The target is the DUF1320 domain-containing protein from Pseudomonadota, and the binder is a nanobody; residues are numbered sequentially along each chain shown.

Target sequence: MAKYCTLADCADPVVAVTNEHLEGADVYVDLALGTAGISPVDAASITLPNAILKAVAVAWAKRLAAIDGSMGDNSLMIDKANQYKTSADMLAKQLNRAALGLAEPTNGGFGSITLGRA

Starting nanobody sequence: QVQLVESGGGLVQAGGTLKLSCAASGSTGVIYKLAWYRQAPGKQRELVASIFYSGSIDYADSVKGRFTISKDNAENTLYLRMNSLKPEDTAVYYCKARVLNLDGPWEYWGQGTQVTVSS

Folding the sequences together gives this model.
């Protein structure tokens, strides 16, 4: 089942998103989380639905649907696919621990002392 | 680059069983769909079964209950177990993969393996 968004989230007058496209969107979000330095364990702790992850997934799902719709020389669908890729990439750049509500990692911390906790 | 190689085809009597394999090698990215397609003489290529990144499985109505798709992640191999074979299952069977990395989706096909079911 799709992890980050639903078919209803992807309603669009031009592109027709399918469950297969949602499978691809889940892959993209998981890769983007890894690129942002979010471990699989930390990613699994994120409360879903998450607004940023949903937006990324929706954009990529629509890109995949547009790519499928561009088979046979369809310039509108090619333009849509490029538009959605740009949207997904821009949204994915906003992924970080703070934006996702994750605590700072305990391993890999560098010399910080949290005096307010003492 | 992904290379897909099918094997396990052959001649079998109606009612028989075959197991097809599709070995995948070389890859940049994550496979989000693995599928078997078939093409009978004079017909269009049709989807037989798919397995997705989530583990979800779909079958064509004509094979549901008789065919089982599975994969072995350790061996990077996709399987199709075909039971209760009928002459109408005669076709070239193709393995297909859809792969994703951050640059975009990619699609790869195998060369196919012949399955012939005699009456």
């Amino acid at each position: 089942m799709a992890k980050y968004c639903t078919l209803a989230d992807c309603a669009d007058p031009v592109v027709a998103v399918t469950n297969e496209h949602l499978e691809g969107a889940d892959v993209y979000v998981d890769l983007a989380l890894g690129t942002a330095g979010i471990s699989p364990v930390d990613a699994a702790s994120i409360t879903l639905p998450n607004a940023i992850l949903k937006a990324v997934a929706v954009a990529w799902a629509k890109r995949l649907a547009a790519i499928d719709g561009s088979m046979g020389d369809n310039s509108l669908m090619i333009d849509k696919a490029n538009q959605y890729k740009t949207s997904a990439d821009m949204l994915a750049k906003q992924l970080n621990r703070a934006a996702l509500g994750l605590a700072e990692p305990t391993n890999g911390g560098f010399g910080s002392i949290t005096l307010g906790r003492a | 680059q992904v290379q897909l190689v099918e094997s396990g085809g052959g001649l079998v009597q109606a009612g028989g069983t075959l197991k097809l394999s599709c070995a995948a090698s070389g890859s940049t990215g994550v496979i989000y769909k693995l599928a078997w397609y078939r093409q009978a003489p004079g017909k269009q290529r049709e989807l037989v079964a798919s397995i997705f990144y989530s583990g979800s499985i779909d079958y064509a109505d004509s094979v549901k209950g008789r065919f089982t798709i599975s994969k072995d992640n350790a061996e990077n191999t996709l399987y199709l177990r075909m039971n209760s074979l009928k002459p109408e299952d005669t076709a070239v069977y193709y393995c297909k993969a859809r792969v994703l990395n951050l640059d975009g989706p990619w699609e790869y096909w195998g060369q196919g393996t012949q399955v012939t079911v005699s009456s």

Every structure and every outcome described here was computed; none of it was measured in an assay.

The first mutant carried serine in place of Arg98, in CDR3. In the starting design, which was the first incumbent, Arg98 formed salt bridges with the target's Glu20 and Asp68. With serine in place of Arg98, the binder appeared to underperform the incumbent by a wide margin, as predicted, and the starting design was kept. The model did not settle on a reliable placement for the new side chain. Serine is short and uncharged, so the likely reason is that it could not replace arginine's attraction to two acidic residues.

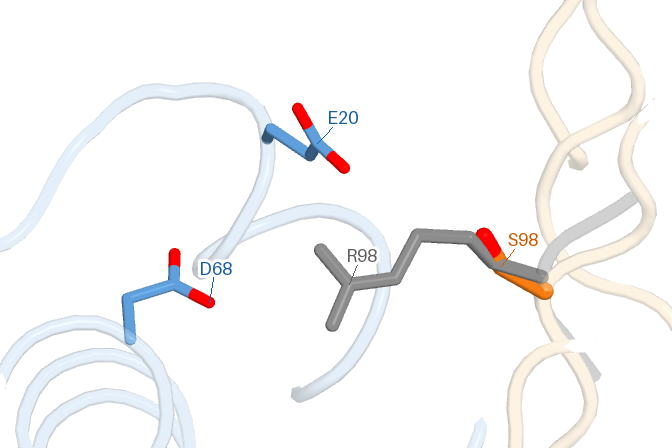
Serine in place of Arg98 near target residues Glu20 and Asp68, with the old side chain in gray, the new one in orange and the target's residues in blue. Here and below, any dashes link polar atoms that lie close in one sampled model; some don't hold up in repeat predictions, and the text doesn't count them.

The next mutant had glycine in place of Ser54, in CDR2. Ser54 hydrogen-bonded to the target's Glu23 twice over, once through its backbone and once through its side chain. The glycine mutant's affinity was predicted to sink below the incumbent's, and the starting design stayed in place. No dependable position was modelled for Gly54, so its contacts could not be compared. Glycine has no side chain to offer a hydrogen bond, which probably accounts for at least part of the loss.

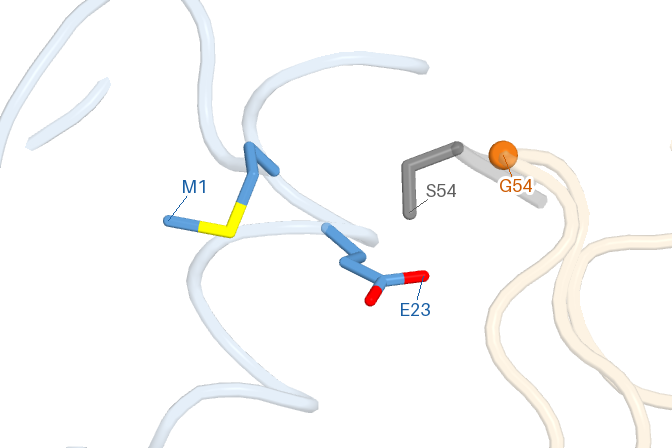
Glycine in place of Ser54, shown with target residues Met1 and Glu23.

The third change put tyrosine in place of Leu100, in CDR3. Leu100 packed against Val27, Tyr28 and Trp60 of the target, a largely nonpolar patch. The tyrosine mutant's engagement with the target was predicted to fade severely, and the starting design remained the incumbent. The modelled position of Tyr100 was too uncertain to read contacts from. Tyrosine is larger than leucine and carries a polar hydroxyl, so it may have suited this patch poorly.

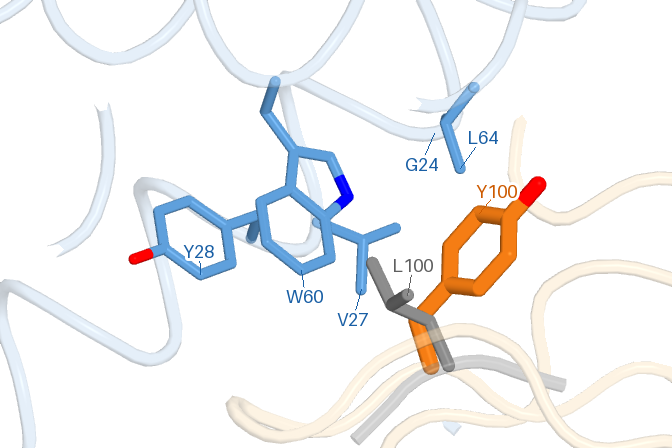
Tyrosine in place of Leu100, shown with target residues Gly24, Val27, Tyr28, Trp60 and Leu64.

Glutamine was then tried in place of Phe52, in CDR2, where the phenylalanine ring had packed on the target's Glu20 and Glu23. With glutamine in place of Phe52, the binder appeared to match the incumbent, again as a prediction, and the change was not carried forward. Gln52 kept its contact with Glu20 but not the one with Glu23. Elsewhere, the binder's Tyr32 gained a side-chain hydrogen bond to the backbone of Glu20, and Leu102 gained packing on Ala32 and Thr35. Against that, Tyr53 lost its contact with Asp26 and its hydrogen bond to Asp30, and Ser54 lost its backbone hydrogen bond to Glu23. These gains and losses may roughly have cancelled.

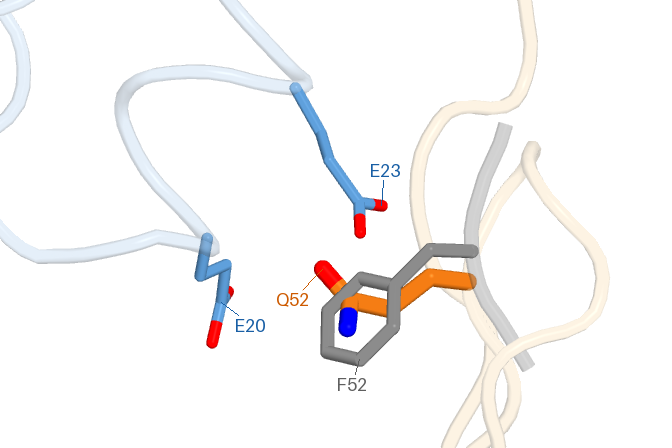
Glutamine in place of Phe52, shown with target residues Glu20 and Glu23.

The fifth mutant had valine in place of Lys33, in CDR1. Lys33 both packed on the target's Glu20 and formed a salt bridge with it. The valine mutant's affinity was predicted to rise far above the incumbent's, and this design became the new incumbent. Val33 still packed on Glu20, while the binder's Lys96 now formed a salt bridge with the same residue. One plausible reading is that a small nonpolar side chain fitted this position better than a charged one, with other basic residues left to meet the acid.

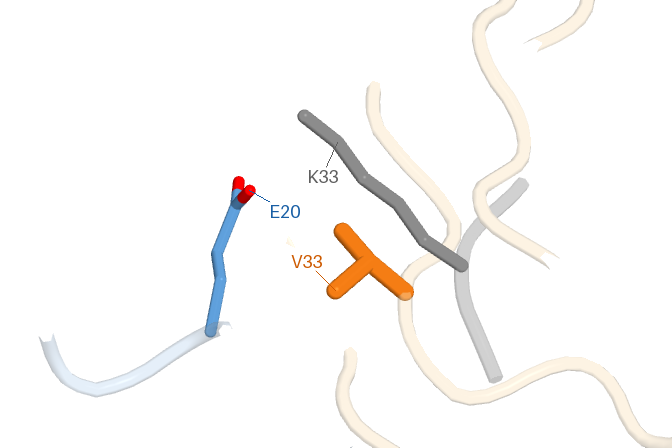
Valine in place of Lys33, shown with target residue Glu20.

On that Val33 background, arginine was placed at position 32 of CDR1 in place of Tyr32. The tyrosine had packed on Glu20, Glu23 and Gly24 of the target. The arginine mutant's engagement with the target was predicted to fade drastically, and the Val33 design stayed the incumbent. No trustworthy pose was obtained for Arg32. Although arginine's charge is opposite to that of the two glutamates, it lacks an aromatic ring, and the loss of that ring is the likelier explanation.

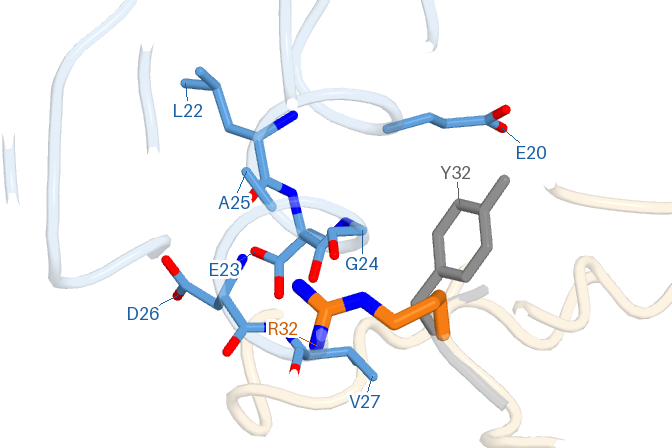
Arginine in place of Tyr32, laid onto the earlier design's pose, with target residues Glu20, Leu22, Glu23, Gly24, Ala25, Asp26 and Val27.

The seventh change was glycine in place of Ser56, in CDR2. The side chain of Ser56 had hydrogen-bonded to the backbone of the target's Met1. With glycine in place of Ser56, the binder appeared to match the incumbent in the prediction, and the Val33 design was retained. Gly56 kept only a marginal contact with Met1. The lost hydrogen bond therefore seems to have been worth little, perhaps because it lay in a polar setting where water could compete for it.

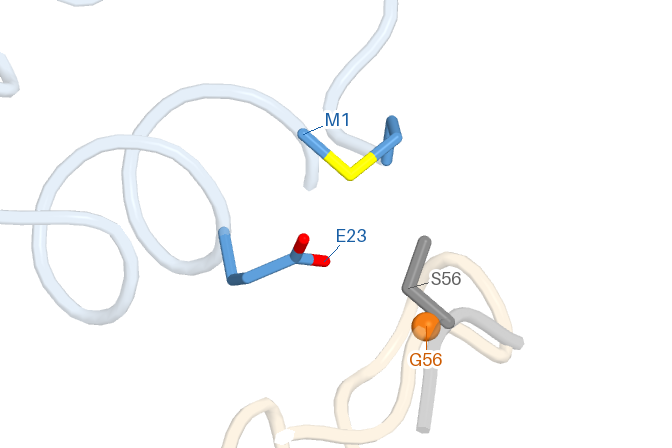
Glycine in place of Ser56, shown with target residues Met1 and Glu23.

Position 32 was then changed again, with threonine in place of Tyr32 and its packing on the target's Glu20, Glu23 and Gly24. The threonine mutant's affinity was predicted to sink far below the incumbent's, so Tyr32 was kept. Thr32 packed on Val27 instead. The binder's Leu102 picked up contacts with Tyr28, Ala32 and Thr35, but Phe52 lost Glu23, and Tyr53 lost both its packing on Asp26 and its hydrogen bond to Asp30. Threonine is much smaller than tyrosine and has no ring, which probably left the original contact surface uncovered.

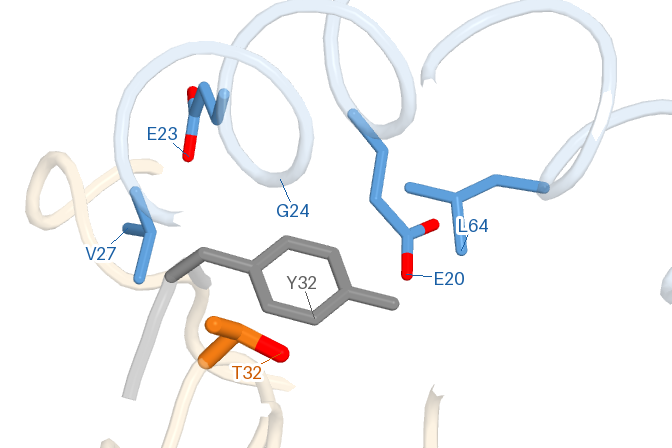
Threonine in place of Tyr32, shown with target residues Glu20, Glu23, Gly24, Val27 and Leu64.

The ninth mutant had arginine in place of Val33, the residue that packed on the target's Glu20. The arginine mutant's engagement with the target was predicted to fade heavily, and valine stayed. The model gave no reliable placement for Arg33. Arginine could in principle pair with Glu20, yet together with the earlier lysine-to-valine result this suggests that a long, charged side chain was a poor match for position 33.

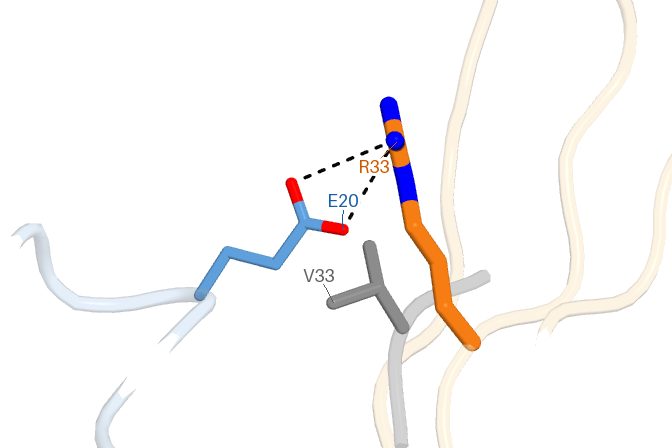
Arginine in place of Val33, shown with target residue Glu20.

Attention moved to Tyr53, in CDR2, where phenylalanine was substituted. In the incumbent, Tyr53 made a backbone hydrogen bond to the target's Glu23, packed on Asp26 and Val27, and hydrogen-bonded to Asp30. With phenylalanine in place of Tyr53, the binder appeared to underperform the incumbent by a large predicted margin, and the change was dropped. Phe53 could not be placed with confidence. Because phenylalanine keeps the ring and lacks only the hydroxyl, the loss of polar bonding near Asp30 is the probable cause.

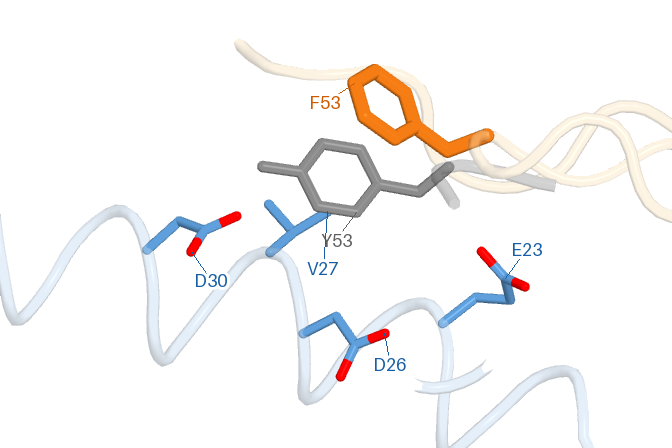
Phenylalanine in place of Tyr53, shown with target residues Glu23, Asp26, Val27 and Asp30.

Isoleucine was next placed at position 52 in place of Phe52, which in the incumbent packed on the target's Glu23. The isoleucine mutant's affinity was predicted to sink far below the incumbent's, and Phe52 was kept. No reliable pose emerged for Ile52, so the contacts do not explain the result. Loss of the aromatic ring alone is not a sufficient account, since glutamine had been tolerated here, albeit on the starting background with Lys33.

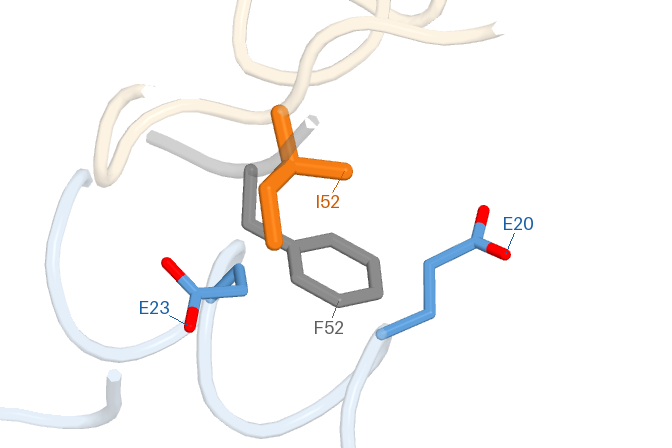
Isoleucine in place of Phe52, shown with target residues Glu20 and Glu23.

The twelfth mutant had asparagine in place of Tyr53, with its backbone hydrogen bond to Glu23, its packing on Asp26 and Val27, and its hydrogen bond to Asp30. The asparagine mutant's engagement with the target was predicted to fade greatly, and the incumbent was unchanged. Asn53 kept only the packing on Val27. Three binder residues gained contacts, Tyr32 with Leu64, Arg98 with Glu20 and Leu100 with Leu31, while Ser54 lost its packing on Met1. Asparagine is polar but small and not aromatic, so it probably could not span what tyrosine had covered.

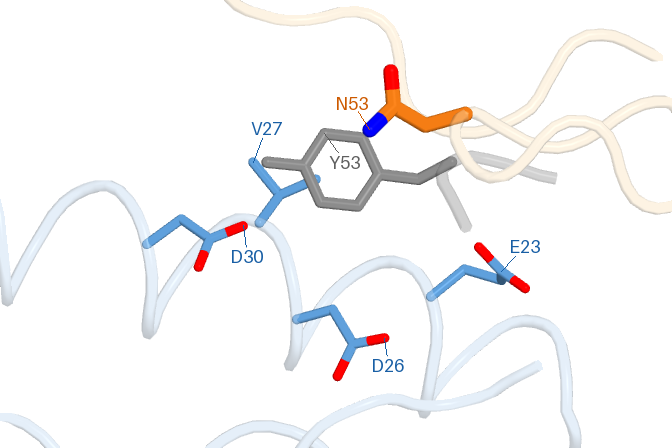
Asparagine in place of Tyr53, shown with target residues Glu23, Asp26, Val27 and Asp30.

Lysine was then tried in place of Phe52, again starting from a ring packed on the target's Glu23. With lysine in place of Phe52, the binder appeared to fall far behind the incumbent in the prediction, and phenylalanine stayed. Lys52 still packed on Glu23, but no salt bridge was modelled. The contacts by themselves do not explain so large a drop; they show only that a positive charge beside this glutamate brought no visible compensation.

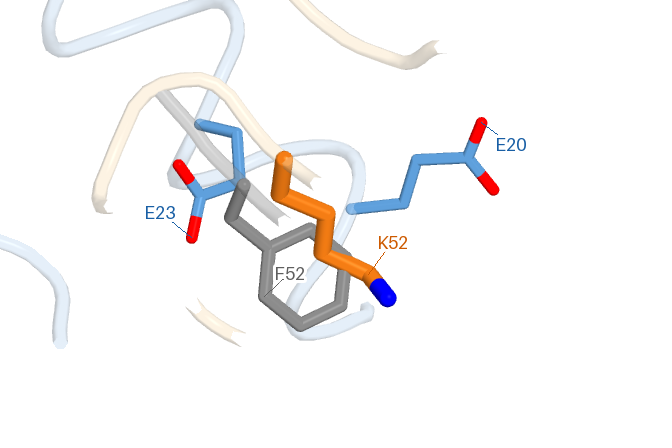
Lysine in place of Phe52, shown with target residues Glu20 and Glu23.

At position 100, isoleucine replaced Leu100, which had packed on the target's Val27, Tyr28 and Trp60. The isoleucine mutant's affinity was predicted to stay level with the incumbent's, and the change was not adopted. Ile100 packed on Gly24, Val27, Tyr28 and Leu64, giving up Trp60. The binder's Leu102 gained Tyr28, whereas Ser54 lost its packing on Met1 and Lys96 lost its salt bridge with Glu20. Isoleucine is as nonpolar as leucine and similar in size, which likely explains why it was tolerated.

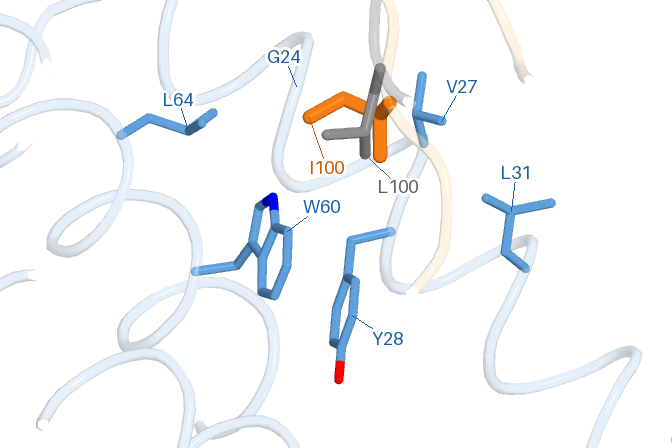
Isoleucine in place of Leu100, shown with target residues Gly24, Val27, Tyr28, Leu31, Trp60 and Leu64.

The fifteenth change was alanine in place of Tyr53, whose contacts with Glu23, Asp26, Val27 and Asp30 were as before. The alanine mutant's engagement with the target was predicted to fade profoundly, and Tyr53 was retained. Ala53 had no dependable modelled position. Alanine offers neither a ring nor a hydroxyl, so both the packing and the side-chain hydrogen bond were probably lost.

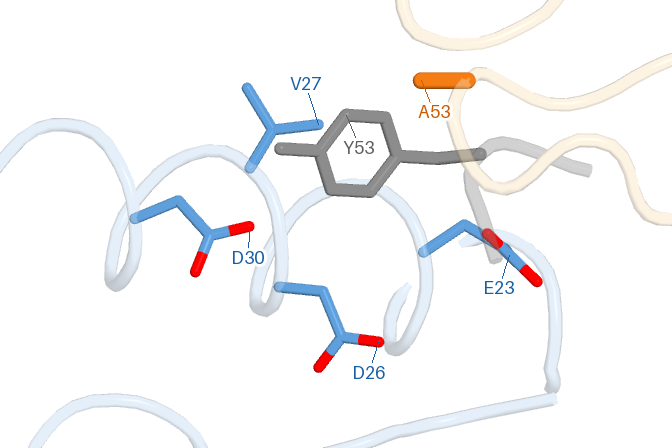
Alanine in place of Tyr53, shown with target residues Glu23, Asp26, Val27 and Asp30.

Glycine in place of Ser54 was then tested again, now on the Val33 background. Here Ser54 did more than in the starting design: its side chain hydrogen-bonded to the backbone of the target's Met1 and to Glu23, its backbone hydrogen-bonded to Glu23, and it packed on Met1. With glycine in place of Ser54, the binder appeared to underperform the incumbent by a wide predicted margin, and serine was kept. Gly54 again lacked a reliable pose. The missing hydroxyl is the likely reason, and the larger drop is consistent with serine's additional contacts on this background.

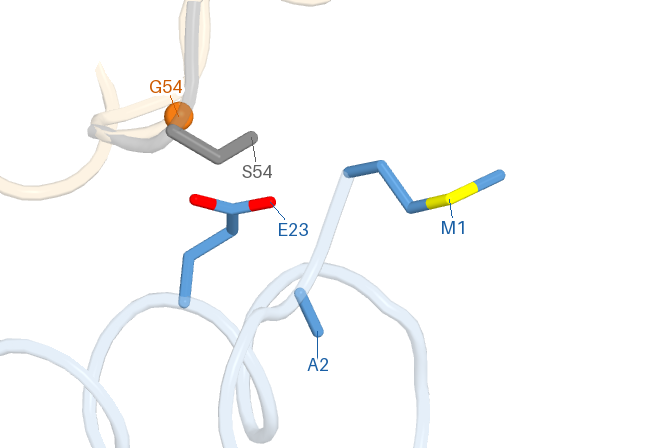
Glycine in place of Ser54 on the Val33 background, shown with target residues Met1, Ala2 and Glu23.

The next mutant had valine in place of Pro105, in CDR3, where the proline had packed on the target's Leu64 and Ile67. The valine mutant's affinity was predicted to rise above the incumbent's, and the design with Val33 and Val105 became the new incumbent. Val105 packed on the same two residues. Around it, the binder's Val30 gained Leu31, Tyr32 gained Leu64 and Leu100 gained Gly24, while Lys96 lost its salt bridge with Glu20. Valine kept the position nonpolar, and the extra packing elsewhere may account for the gain.

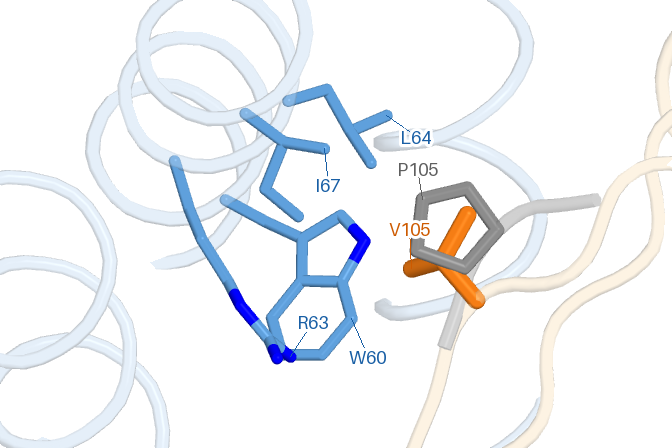
Valine in place of Pro105, shown with target residues Trp60, Arg63, Leu64 and Ile67.

The last mutant had alanine in place of Val99, a CDR3 residue with no steady contact to the target. The alanine mutant's engagement with the target was predicted to intensify, and the change was carried forward. Ala99 made no steady contact either, but the neighboring Leu100 gained packing on Leu64. The smaller side chain may have let its neighbor settle differently, though the contacts give only thin support for that.

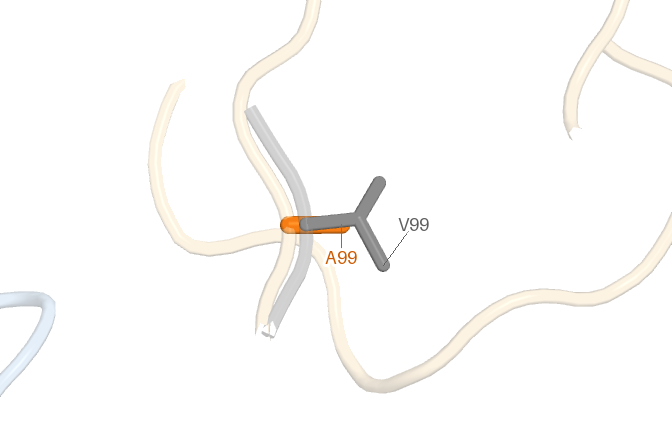
Alanine in place of Val99, with no target residue close enough to be drawn.

The best design overall was therefore the starting nanobody with three changes: valine in place of Lys33, valine in place of Pro105 and alanine in place of Val99. It was predicted to bind far better than the starting design, and its modelled interface was confident.

Final nanobody sequence: QVQLVESGGGLVQAGGTLKLSCAASGSTGVIYVLAWYRQAPGKQRELVASIFYSGSIDYADSVKGRFTISKDNAENTLYLRMNSLKPEDTAVYYCKARALNLDGVWEYWGQGTQVTVSS

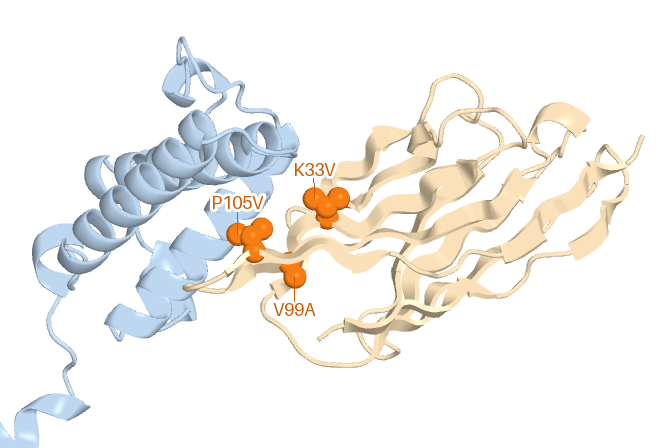
The whole final complex, with the target in pale blue, the binder in pale orange and the side chains that differ from the start as orange spheres.

Taken together, the predictions favor a binder that meets this target's acidic surface with a few well-placed polar groups and its nonpolar patch with compact aliphatic side chains. Tyr53 appeared the most demanding position: phenylalanine, asparagine and alanine all failed to replace it, so both ring and hydroxyl seem to be needed beside Asp26, Val27 and Asp30. Position 32 favored tyrosine over arginine and threonine, and position 54 favored serine over glycine on both backgrounds. Arg98, facing Glu20 and Asp68, should stay basic as far as the single test there shows.

Position 33 favored small, nonpolar valine over lysine or arginine, despite Glu20 nearby. Position 100 favored leucine or isoleucine over tyrosine, against Val27 and Tyr28, and position 105 favored valine over proline against Leu64 and Ile67. At position 52, phenylalanine remained the safest choice; isoleucine and lysine were predicted to be much worse, while glutamine was level only on the starting background. Ser56 appeared dispensable, and alanine at position 99 helped for reasons that remain unclear.

What to avoid, on these predictions, is adding positive charge simply because the target is acidic: it did not pay at positions 32, 33 or 52. Trimming Tyr53 or Ser54 is also disfavored, as is a bulkier, more polar side chain at position 100.